The target is a DUF3630 family protein from Alteromonadaceae.

Target sequence: MQNLTKEDIQQHAVVNEQSVEIRVALPLTPLKTQQWAEKFCGLFDFKLSETDWGADRFQAVITANKGDTDLQCMLCIEWLCEAIWLEPIGTQQSPSIILNYLIQQ

Starting antibody Fv, numbered sequentially along each chain: VH: EVQLVQSGAEVKKPGSSVKVSCKASGGSFDSSAFSWVRQAPGQGLEWMGAIFLFLGSAFYAQKFQGRVTITADESTSTAYMELSSLRSEDTAVYYCARRLLSLNKLSYWGQGTLVTVSS VL: NFMLTQPHSVSESPGKTVTISCTRSSGKITHSRIQWYQQRPGSAPTTVIYEDDKRPSGVPDRFSGSIDSSSNSASLTISGLKTEDEADYYCQSYPRGRSAVIFGGGTKLTVL

Co-folded model of the target and the binder:
Amino acid sequence: MQNLTKEDIQQHAVVNEQSVEIRVALPLTPLKTQQWAEKFCGLFDFKLSETDWGADRFQAVITANKGDTDLQCMLCIEWLCEAIWLEPIGTQQSPSIILNYLIQQ
Amino acid sequence: EVQLVQSGAEVKKPGSSVKVSCKASGGSFDSSAFSWVRQAPGQGLEWMGAIFLFLGSAFYAQKFQGRVTITADESTSTAYMELSSLRSEDTAVYYCARRLLSLNKLSYWGQGTLVTVSS
Amino acid sequence: NFMLTQPHSVSESPGKTVTISCTRSSGKITHSRIQWYQQRPGSAPTTVIYEDDKRPSGVPDRFSGSIDSSSNSASLTISGLKTEDEADYYCQSYPRGRSAVIFGGGTKLTVL
């Protein structure tokens, strides 16, 4: 989590399995996970909401409403499979739209 | 070096419970995940559930939901699996397997604990 | 859910090469990382390959792992077979979004 940068995210974001996977190290505590999510959202101008914890999974709704952009996705972290990813939510969202947004910031 | 030492073999009657321990050494205990996997005689490996120590939460394969409880004690670096309402088909070798999440390291296995359920 | 299908048994002569397959029944094999475990008779499993193709320290380089997306399978290849390689071999996956561990059914390797 420490030293999370916009560049690291942009370099390690790829479309995979109907989502954008972010291939960086996972946060390892509930506190560090919340900090990671807040930092990520700050770097990319997302609003973070609706956080939820499962047994080995963290998820949150994140939104970007800038200019003509209206982007909503689910930020997911799952430790057993060691993955961080963004899933499109509703409407006309797609993984490539999410990825393009991340890269252009 | 990562090592896992499990408690000794047990003989149990149907309807009783068994609690198997798995003492860990090496690596950071609090950044570990522990899985429990069993193997009935002549059969393959069957995942039962896991605990993530940094969350203090456990989760279980659907087949075992309601009968298995997985816990850990940081002060003794020991993970536990308790299986209740034992049946003869629960006769198996029970393994703990450890994964260090803060390091990109592979799973490490205990030596196994034979649990025999007989009337 | 999906299954990881392995052949029930394989056999080959000392010094030769054997390949054990692990085929994913639904979804893509590339969507999760594959581990391989060796279990000799009467012993606990040990890891011989993790994250598709990586060897733990102490595992001979004659053990290798690979992924074939066209057949949707992972493979464990053992070259220069030795009698000590006679064991059961299991593939395993951590599928994303399932909070589950999936094992293949296991393959008995006989070295004749």
């Amino acid at each position: 989590m420490q030293n999370l940068t916009k560049e690291d995210i942009q370099q390690h974001a790829v479309v995979n399995e109907q989502s954008v996977e972010i291939r960086v190290a996972l946060p390892l505590t509930p506190l560090k996970t919340q900090q990671w999510a807040e930092k990520f959202c700050g770097l990319f101008d997302f609003k973070l909401s609706e956080t939820d914890w499962g047994a080995d999974r963290f998820q949150a709704v994140i939104t970007a409403n800038k200019g003509d952009t209206d982007l909503q996705c689910m930020l997911c972290i799952e430790w057993l499979c060691e993955a961080i990813w963004l899933e499109p939510i509703g409407t006309q969202q797609s993984p490539s739209i999410i990825l393009n947004y991340l890269i252009q910031q | 070096e990562v090592q896992l030492v499990q408690s000794g073999a047990e003989v149990k009657k149907p309807g009783s419970s068994v609690k198997v321990s798995c003492k860990a050494s090496g690596g950071s205990f609090d950044s570990s995940a522990f899985s429990w996997v069993r193997q009935a005689p002549g059969q393959g490996l069957e995942w039962m559930g896991a605990i993530f120590l940094f969350l203090g939460s456990a989760f279980y394969a659907q087949k075992f939901q309601g009968r298995v409880t997985i816990t850990a004690d940081e002060s003794t670096s020991t993970a536990y699996m308790e299986l209740s309402s034992l049946r003869s088909e629960d006769t198996a070798v029970y393994y703990c397997a450890r994964r260090l999440l803060s390091l990109n390291k592979l799973s490490y296995w205990g030596q196994g604990t034979l649990v025999t359920v007989s009337s | 859910n999906f299954m990881l299908t392995q052949p029930h048994s394989v056999s080959e002569s000392p010094g030769k090469t054997v390949t054990i397959s692990c085929t994913r029944s639904s979804g893509k094999i590339t969507h999760s990382r594959i581990q391989w475990y060796q279990q000799r008779p009467g012993s606990a499993p040990t890891t011989v390959i993790y994250e598709d193709d990586k060897r733990p320290s102490g595992v001979p380089d004659r053990f290798s792992g690979s992924i074939d997306s066209s057949s949707n399978s992972a493979s464990l290849t053992i070259s220069g077979l030795k009698t000590e390689d006679e064991a059961d071999y299991y593939c395993q996956s951590y599928p994303r979004g399932r909070s589950a561990v999936i094992f293949g059914g296991g393959t008995k390797l006989t070295v004749l």

All structures, and all gains, losses and ties in binding, are computed rather than measured.

Is predicted binding lower or higher after light-chain Y94L? Neither; it is essentially that of the starting design, which serves as the reference until a variant improves on it. In CDR-L3, leucine rests against the target's Leu80 and Cys81 just as tyrosine does, suggesting that this nonpolar patch does not require an aromatic ring.

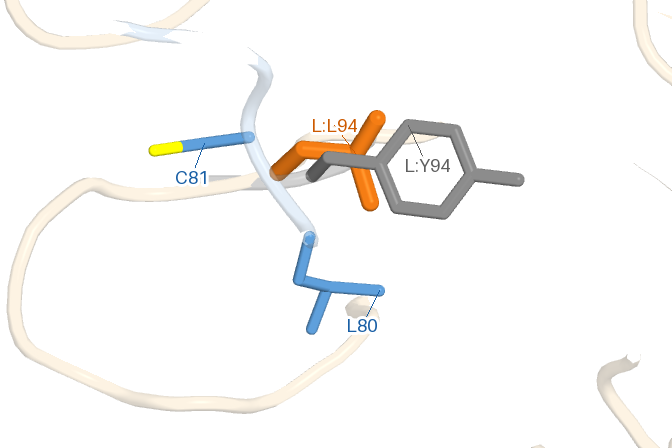
Light-chain Y94L, with the old side chain in gray, the new one in orange, and target Leu80 and Cys81 in blue. Here and below, any dashes link polar atoms that lie close in one sampled model; a bond that most other predictions lack is treated as absent in the text.

Do heavy-chain F52A and light-chain S99A together hurt or help modelled binding? They hurt. In CDR-H2, Phe52 lies against target Asp56, Trp79 and Leu80, while alanine makes no lasting contact. In CDR-L3, replacing Ser99 removes hydrogen bonds to target Asp56 and Glu78. Either loss could account for the decline.

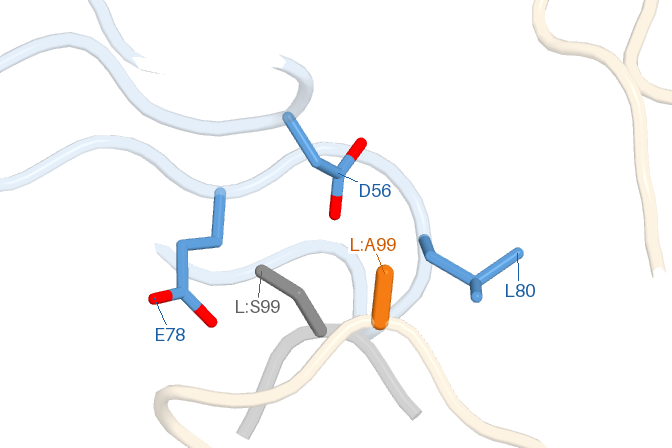
Light-chain S99A beside target Asp56, Glu78 and Leu80.

What consequence does light-chain R96S have for predicted binding? It becomes far weaker. Arg96 in CDR-L3 hydrogen-bonds to the target's Ser19 and Glu17 backbone and lies along its Cys81, Ala83 and Trp85. Serine is probably too short to cover this surface, though the variant cannot be placed reliably enough to describe its contacts.

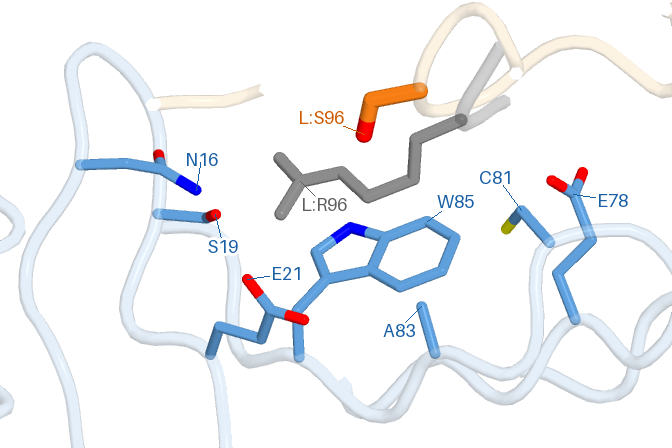
Light-chain R96S with target Ser19, Cys81, Ala83 and Trp85.

Does computed binding rise after light-chain H31S and Y94F? No, it stays flat. His31 in CDR-L1 hydrogen-bonds to target Glu17, whereas serine only grazes neighboring Asn16, so that bond appears dispensable. Light-chain Phe94 keeps the contacts with target Leu80 and Cys81 without tyrosine's hydroxyl.

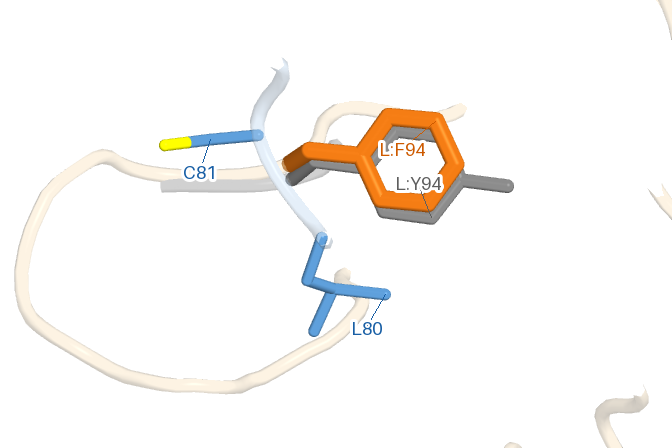
Light-chain Y94F beside target Leu80 and Cys81.

Is binding expected to be lower or higher after light-chain S99W? Lower. Tryptophan lacks the small hydroxyl that suits the target's acidic Asp56 and Glu78, and its bulk may crowd them. This is an inference from serine's hydrogen bonds, since the variant's position on the target is uncertain.

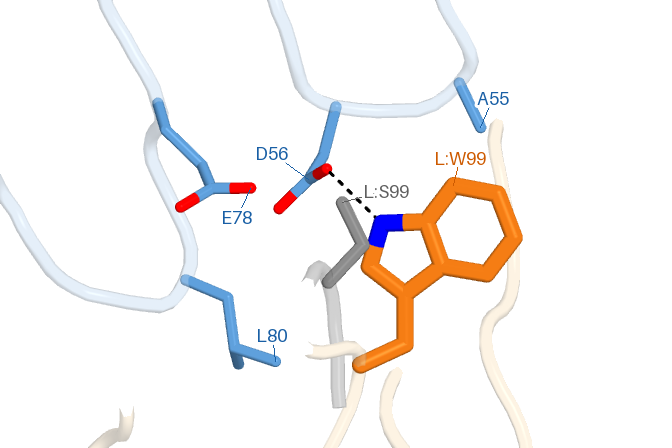
Light-chain S99W with target Ala55, Asp56, Glu78 and Leu80.

Does pairing heavy-chain F52T with light-chain G97F hurt or help predicted binding? It hurts. Heavy-chain Thr52 trades the ring's broad packing for a hydrogen bond to target Asp56. In CDR-L3, Phe97 reaches target Trp85 but gives up glycine's backbone hydrogen bond to target Glu78, and adjacent Arg96 loses touch with target Cys81 and Ala83. The loop may be disturbed, although neither substitution can be blamed alone.

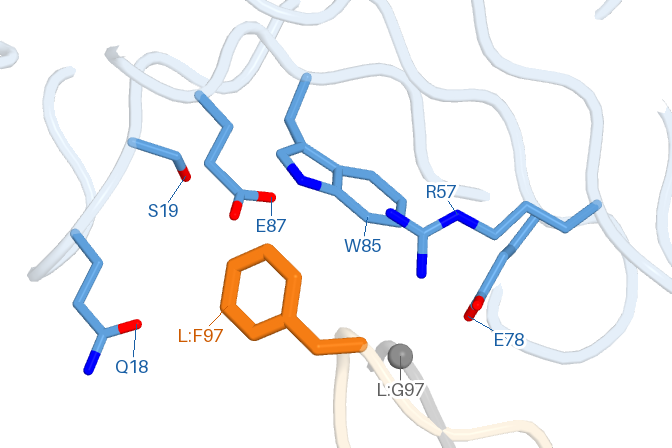
Light-chain G97F with target Arg57, Glu78 and Trp85.

What do heavy-chain F59W and light-chain G97S do to modelled binding? They weaken it. Phe59 in CDR-H2 covers target Ala55, Asp56 and Leu80, of which the larger tryptophan retains only Ala55. Light-chain Ser97 gains a hydrogen bond to target Arg57, but the backbone bonds from light-chain positions 97 and 99 to target Glu78 disappear. Poorer fit in either loop could be responsible.

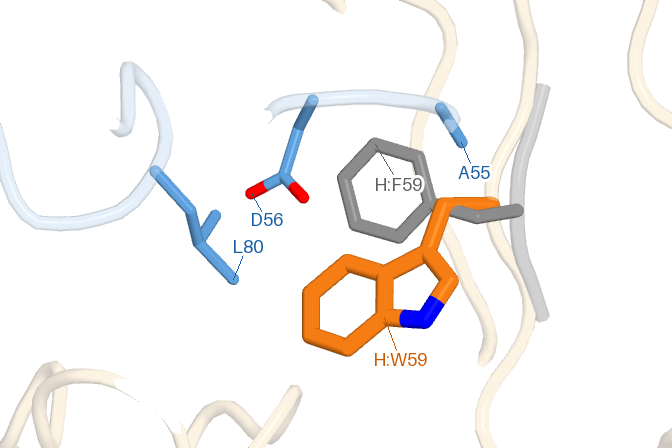
Heavy-chain F59W beside target Ala55, Asp56 and Leu80.

Does predicted binding rise after heavy-chain R99H and light-chain Y94V? No, it holds about level. Arg99 in CDR-H3 forms a salt bridge with target Glu82 and a hydrogen bond to the target's Leu80 backbone, and histidine keeps neither. Light-chain Val94 still meets target Leu80 and Cys81. The contacts do not explain why losing the arginine costs so little.

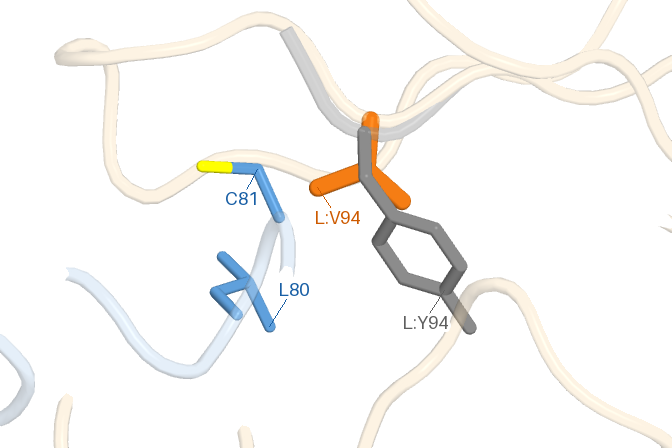
Light-chain Y94V beside target Leu80 and Cys81.

Is computed binding lower or higher after heavy-chain F54I and light-chain Y94F? Lower. Phe54 in CDR-H2 spans target Leu28 and Trp79, but isoleucine reaches only Leu28. Light-chain Ser99 also loses its hydrogen bond to target Asp56. Because Y94F preserves its packing and is tolerated alongside H31S, the missing heavy-chain ring is the likelier cause, though it is not tested alone.

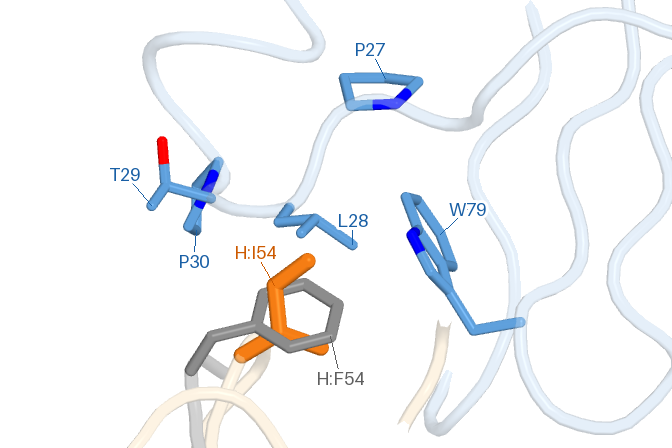
Heavy-chain F54I with target Leu28, Pro30 and Trp79.

Do heavy-chain S102G and light-chain E51V hurt or help predicted binding? Neither. In CDR-H3, Ser102 only brushes target Leu28, while glycine makes a backbone hydrogen bond to target Glu82. In CDR-L2, valine removes a negative charge close to that same glutamate. Both look chemically favorable, yet they bring no clear gain and are not kept.

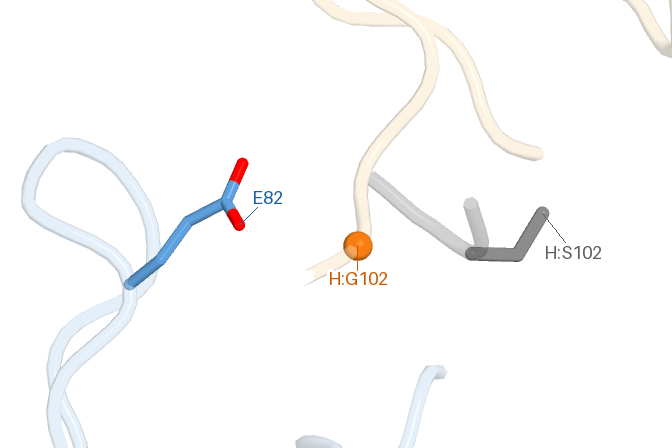
Heavy-chain S102G near target Glu82, with the old binder superimposed on the new pose.

What consequence does light-chain S99F have for modelled binding? It becomes weaker. Phenylalanine leans on target Asp56 but makes none of serine's hydrogen bonds to that residue or to target Glu78. Together with the alanine and tryptophan variants, this suggests that the acidic pair prefers a small hydrogen-bond donor.

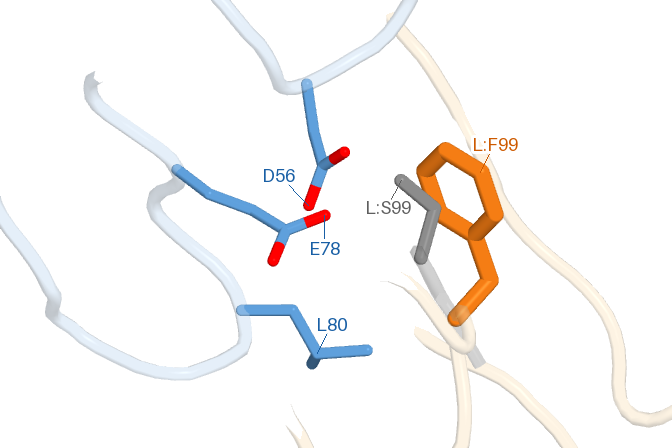
Light-chain S99F beside target Asp56, Glu78 and Leu80.

Is binding expected to rise after light-chain R33K and A100I? No, it stays flat. Arg33 in CDR-L1 skims target Glu82 and lysine finds no stable partner, while CDR-L3 position 100 hardly reaches target Leu80 with either side chain. Elsewhere, heavy-chain Arg99 loses its salt bridge as light-chain Arg96 gains one with target Glu21, changes that may offset each other.

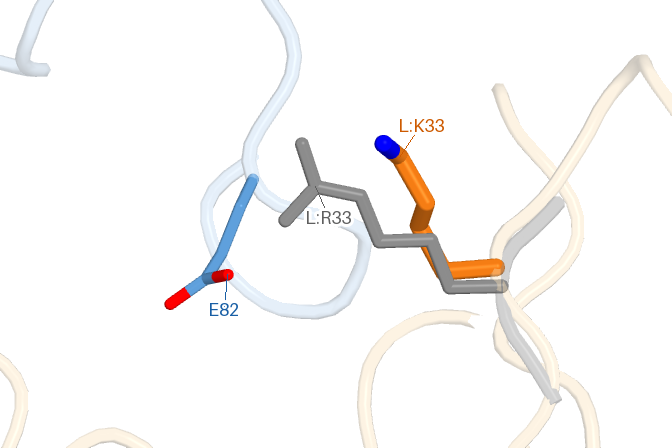
Light-chain R33K near target Glu82.

Is predicted binding lower or higher after light-chain H31T? Neither; it is about the same. Threonine stays against target Glu17 without histidine's hydrogen bond, again implying that this bond contributes little. The starting design remains the reference.

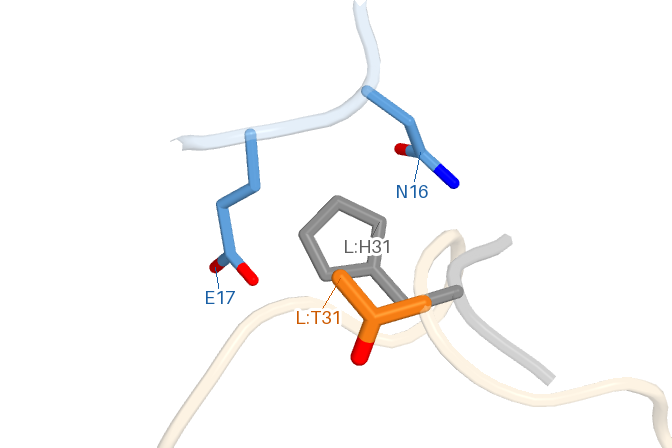
Light-chain H31T beside target Asn16 and Glu17.

Does heavy-chain N104G hurt or help computed binding? It helps, and this variant becomes the reference. Both asparagine and glycine at this CDR-H3 position make only glancing contact with target Glu82. Next door, however, heavy-chain Lys105 gains a salt bridge to that glutamate and a hydrogen bond to the target's Cys81 backbone. Glycine's flexibility may let the loop bring the lysine into reach.

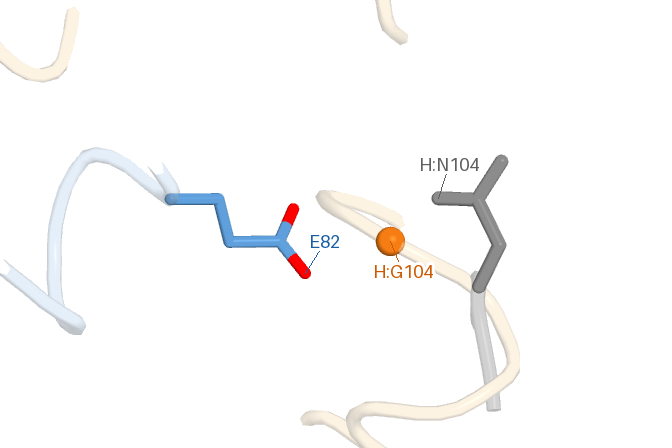
Heavy-chain N104G near target Glu82.

What happens to predicted binding when heavy-chain S102G and light-chain R96L are added? It becomes stronger, and both join N104G in the reference. Light-chain Leu96 gives up arginine's hydrogen bonds and settles against target Asn16 and Trp85. Given serine's poor showing there, enough bulk to cover the tryptophan may matter more than charge. Heavy-chain Gly102 lightly touches target Leu28 and Glu82, where serine has no persistent contact, and heavy-chain Phe54 extends onto target Thr29 and Pro30. The earlier neutral variant with S102G has a different background, so the credit cannot be divided.

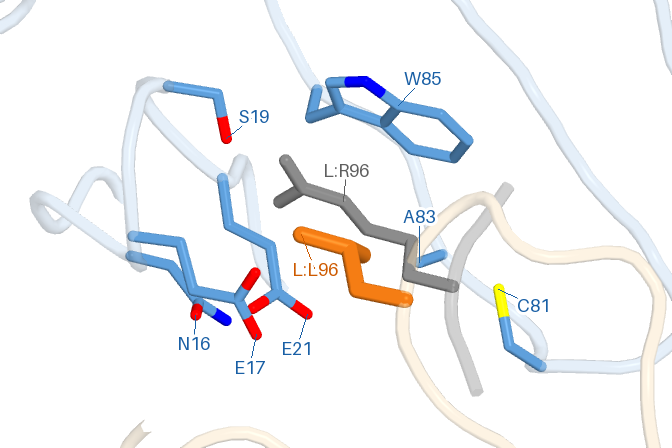
Light-chain R96L with target Asn16, Glu17, Ser19, Ala83 and Trp85.

Does modelled binding rise after light-chain R98K? No, it is essentially unchanged, and arginine stays. In CDR-L3, Arg98 only grazes target Glu17 and Glu78, and lysine only the latter. Keeping the positive charge at such a lightly engaged position probably disturbs little.

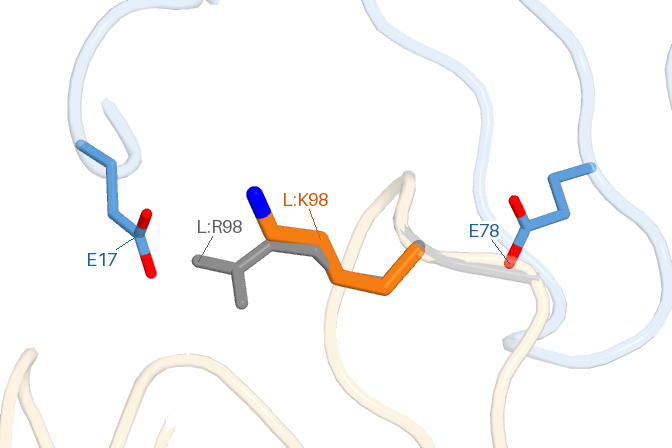
Light-chain R98K near target Glu17 and Glu78.

Is predicted binding lower or higher after heavy-chain F52V and L100I? Higher, and both are kept. Heavy-chain Val52 lets go of target Asp56 and Leu80 but retains nonpolar contact with target Trp79, which alanine and threonine lack. CDR-H3 position 100 has no regular contact before or after. Its neighbors shift, however: Leu101 gains packing against target Trp79 and Glu82, and the Gly102 backbone hydrogen-bonds to that glutamate as Lys105 loses its salt bridge. The loop may be better seated, but neither substitution is isolated.

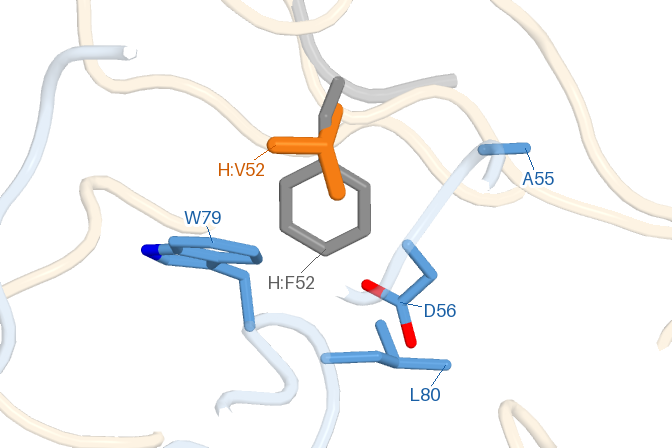
Heavy-chain F52V with target Ala55, Asp56, Trp79 and Leu80.

The best design overall carries heavy-chain F52V, L100I, S102G and N104G with light-chain R96L. It is predicted to bind far better than the starting design, and its interface is modelled with confidence.

Its sequence: VH: EVQLVQSGAEVKKPGSSVKVSCKASGGSFDSSAFSWVRQAPGQGLEWMGAIVLFLGSAFYAQKFQGRVTITADESTSTAYMELSSLRSEDTAVYYCARRILGLGKLSYWGQGTLVTVSS VL: NFMLTQPHSVSESPGKTVTISCTRSSGKITHSRIQWYQQRPGSAPTTVIYEDDKRPSGVPDRFSGSIDSSSNSASLTISGLKTEDEADYYCQSYPLGRSAVIFGGGTKLTVL

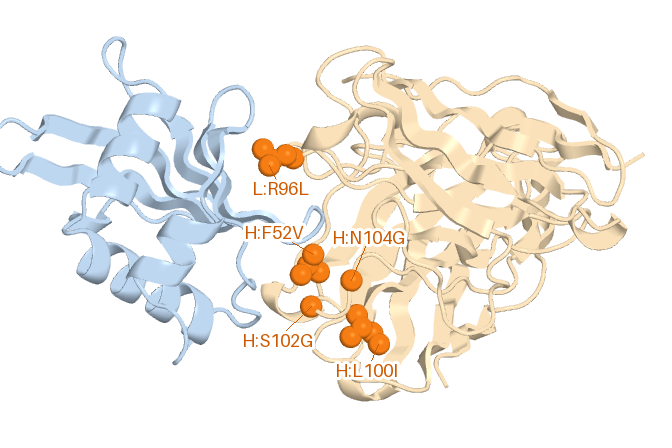
The whole final complex, with the target in pale blue, the binder in pale orange and side chains that differ from the start as orange spheres.

Against this target, the predictions favor nonpolar cover over its Trp79, Leu80 and Trp85, combined with hydrogen bonds to its acidic Asp56, Glu78 and Glu82. On the heavy chain, that means phenylalanine at 54 and 59 and a hydrophobic residue at 52 that still reaches target Trp79, for which valine suffices. Glycine is favored at heavy-chain 104, apparently for loop freedom, while Ile100 and Gly102 in the same loop have support only in combinations.

On the light chain, the predictions favor serine at 99 for the target's acidic pair, glycine at 97 for its backbone bond, and a substantial side chain such as leucine at 96. Light-chain position 94 accepts aromatic or aliphatic residues, and 31 tolerates small polar ones. The clearest things to avoid are serine at light-chain 96 and large aromatics at light-chain 99. Paired variants also caution, less firmly, against replacing light-chain Gly97 and against heavy-chain F52A, F52T, F54I and F59W.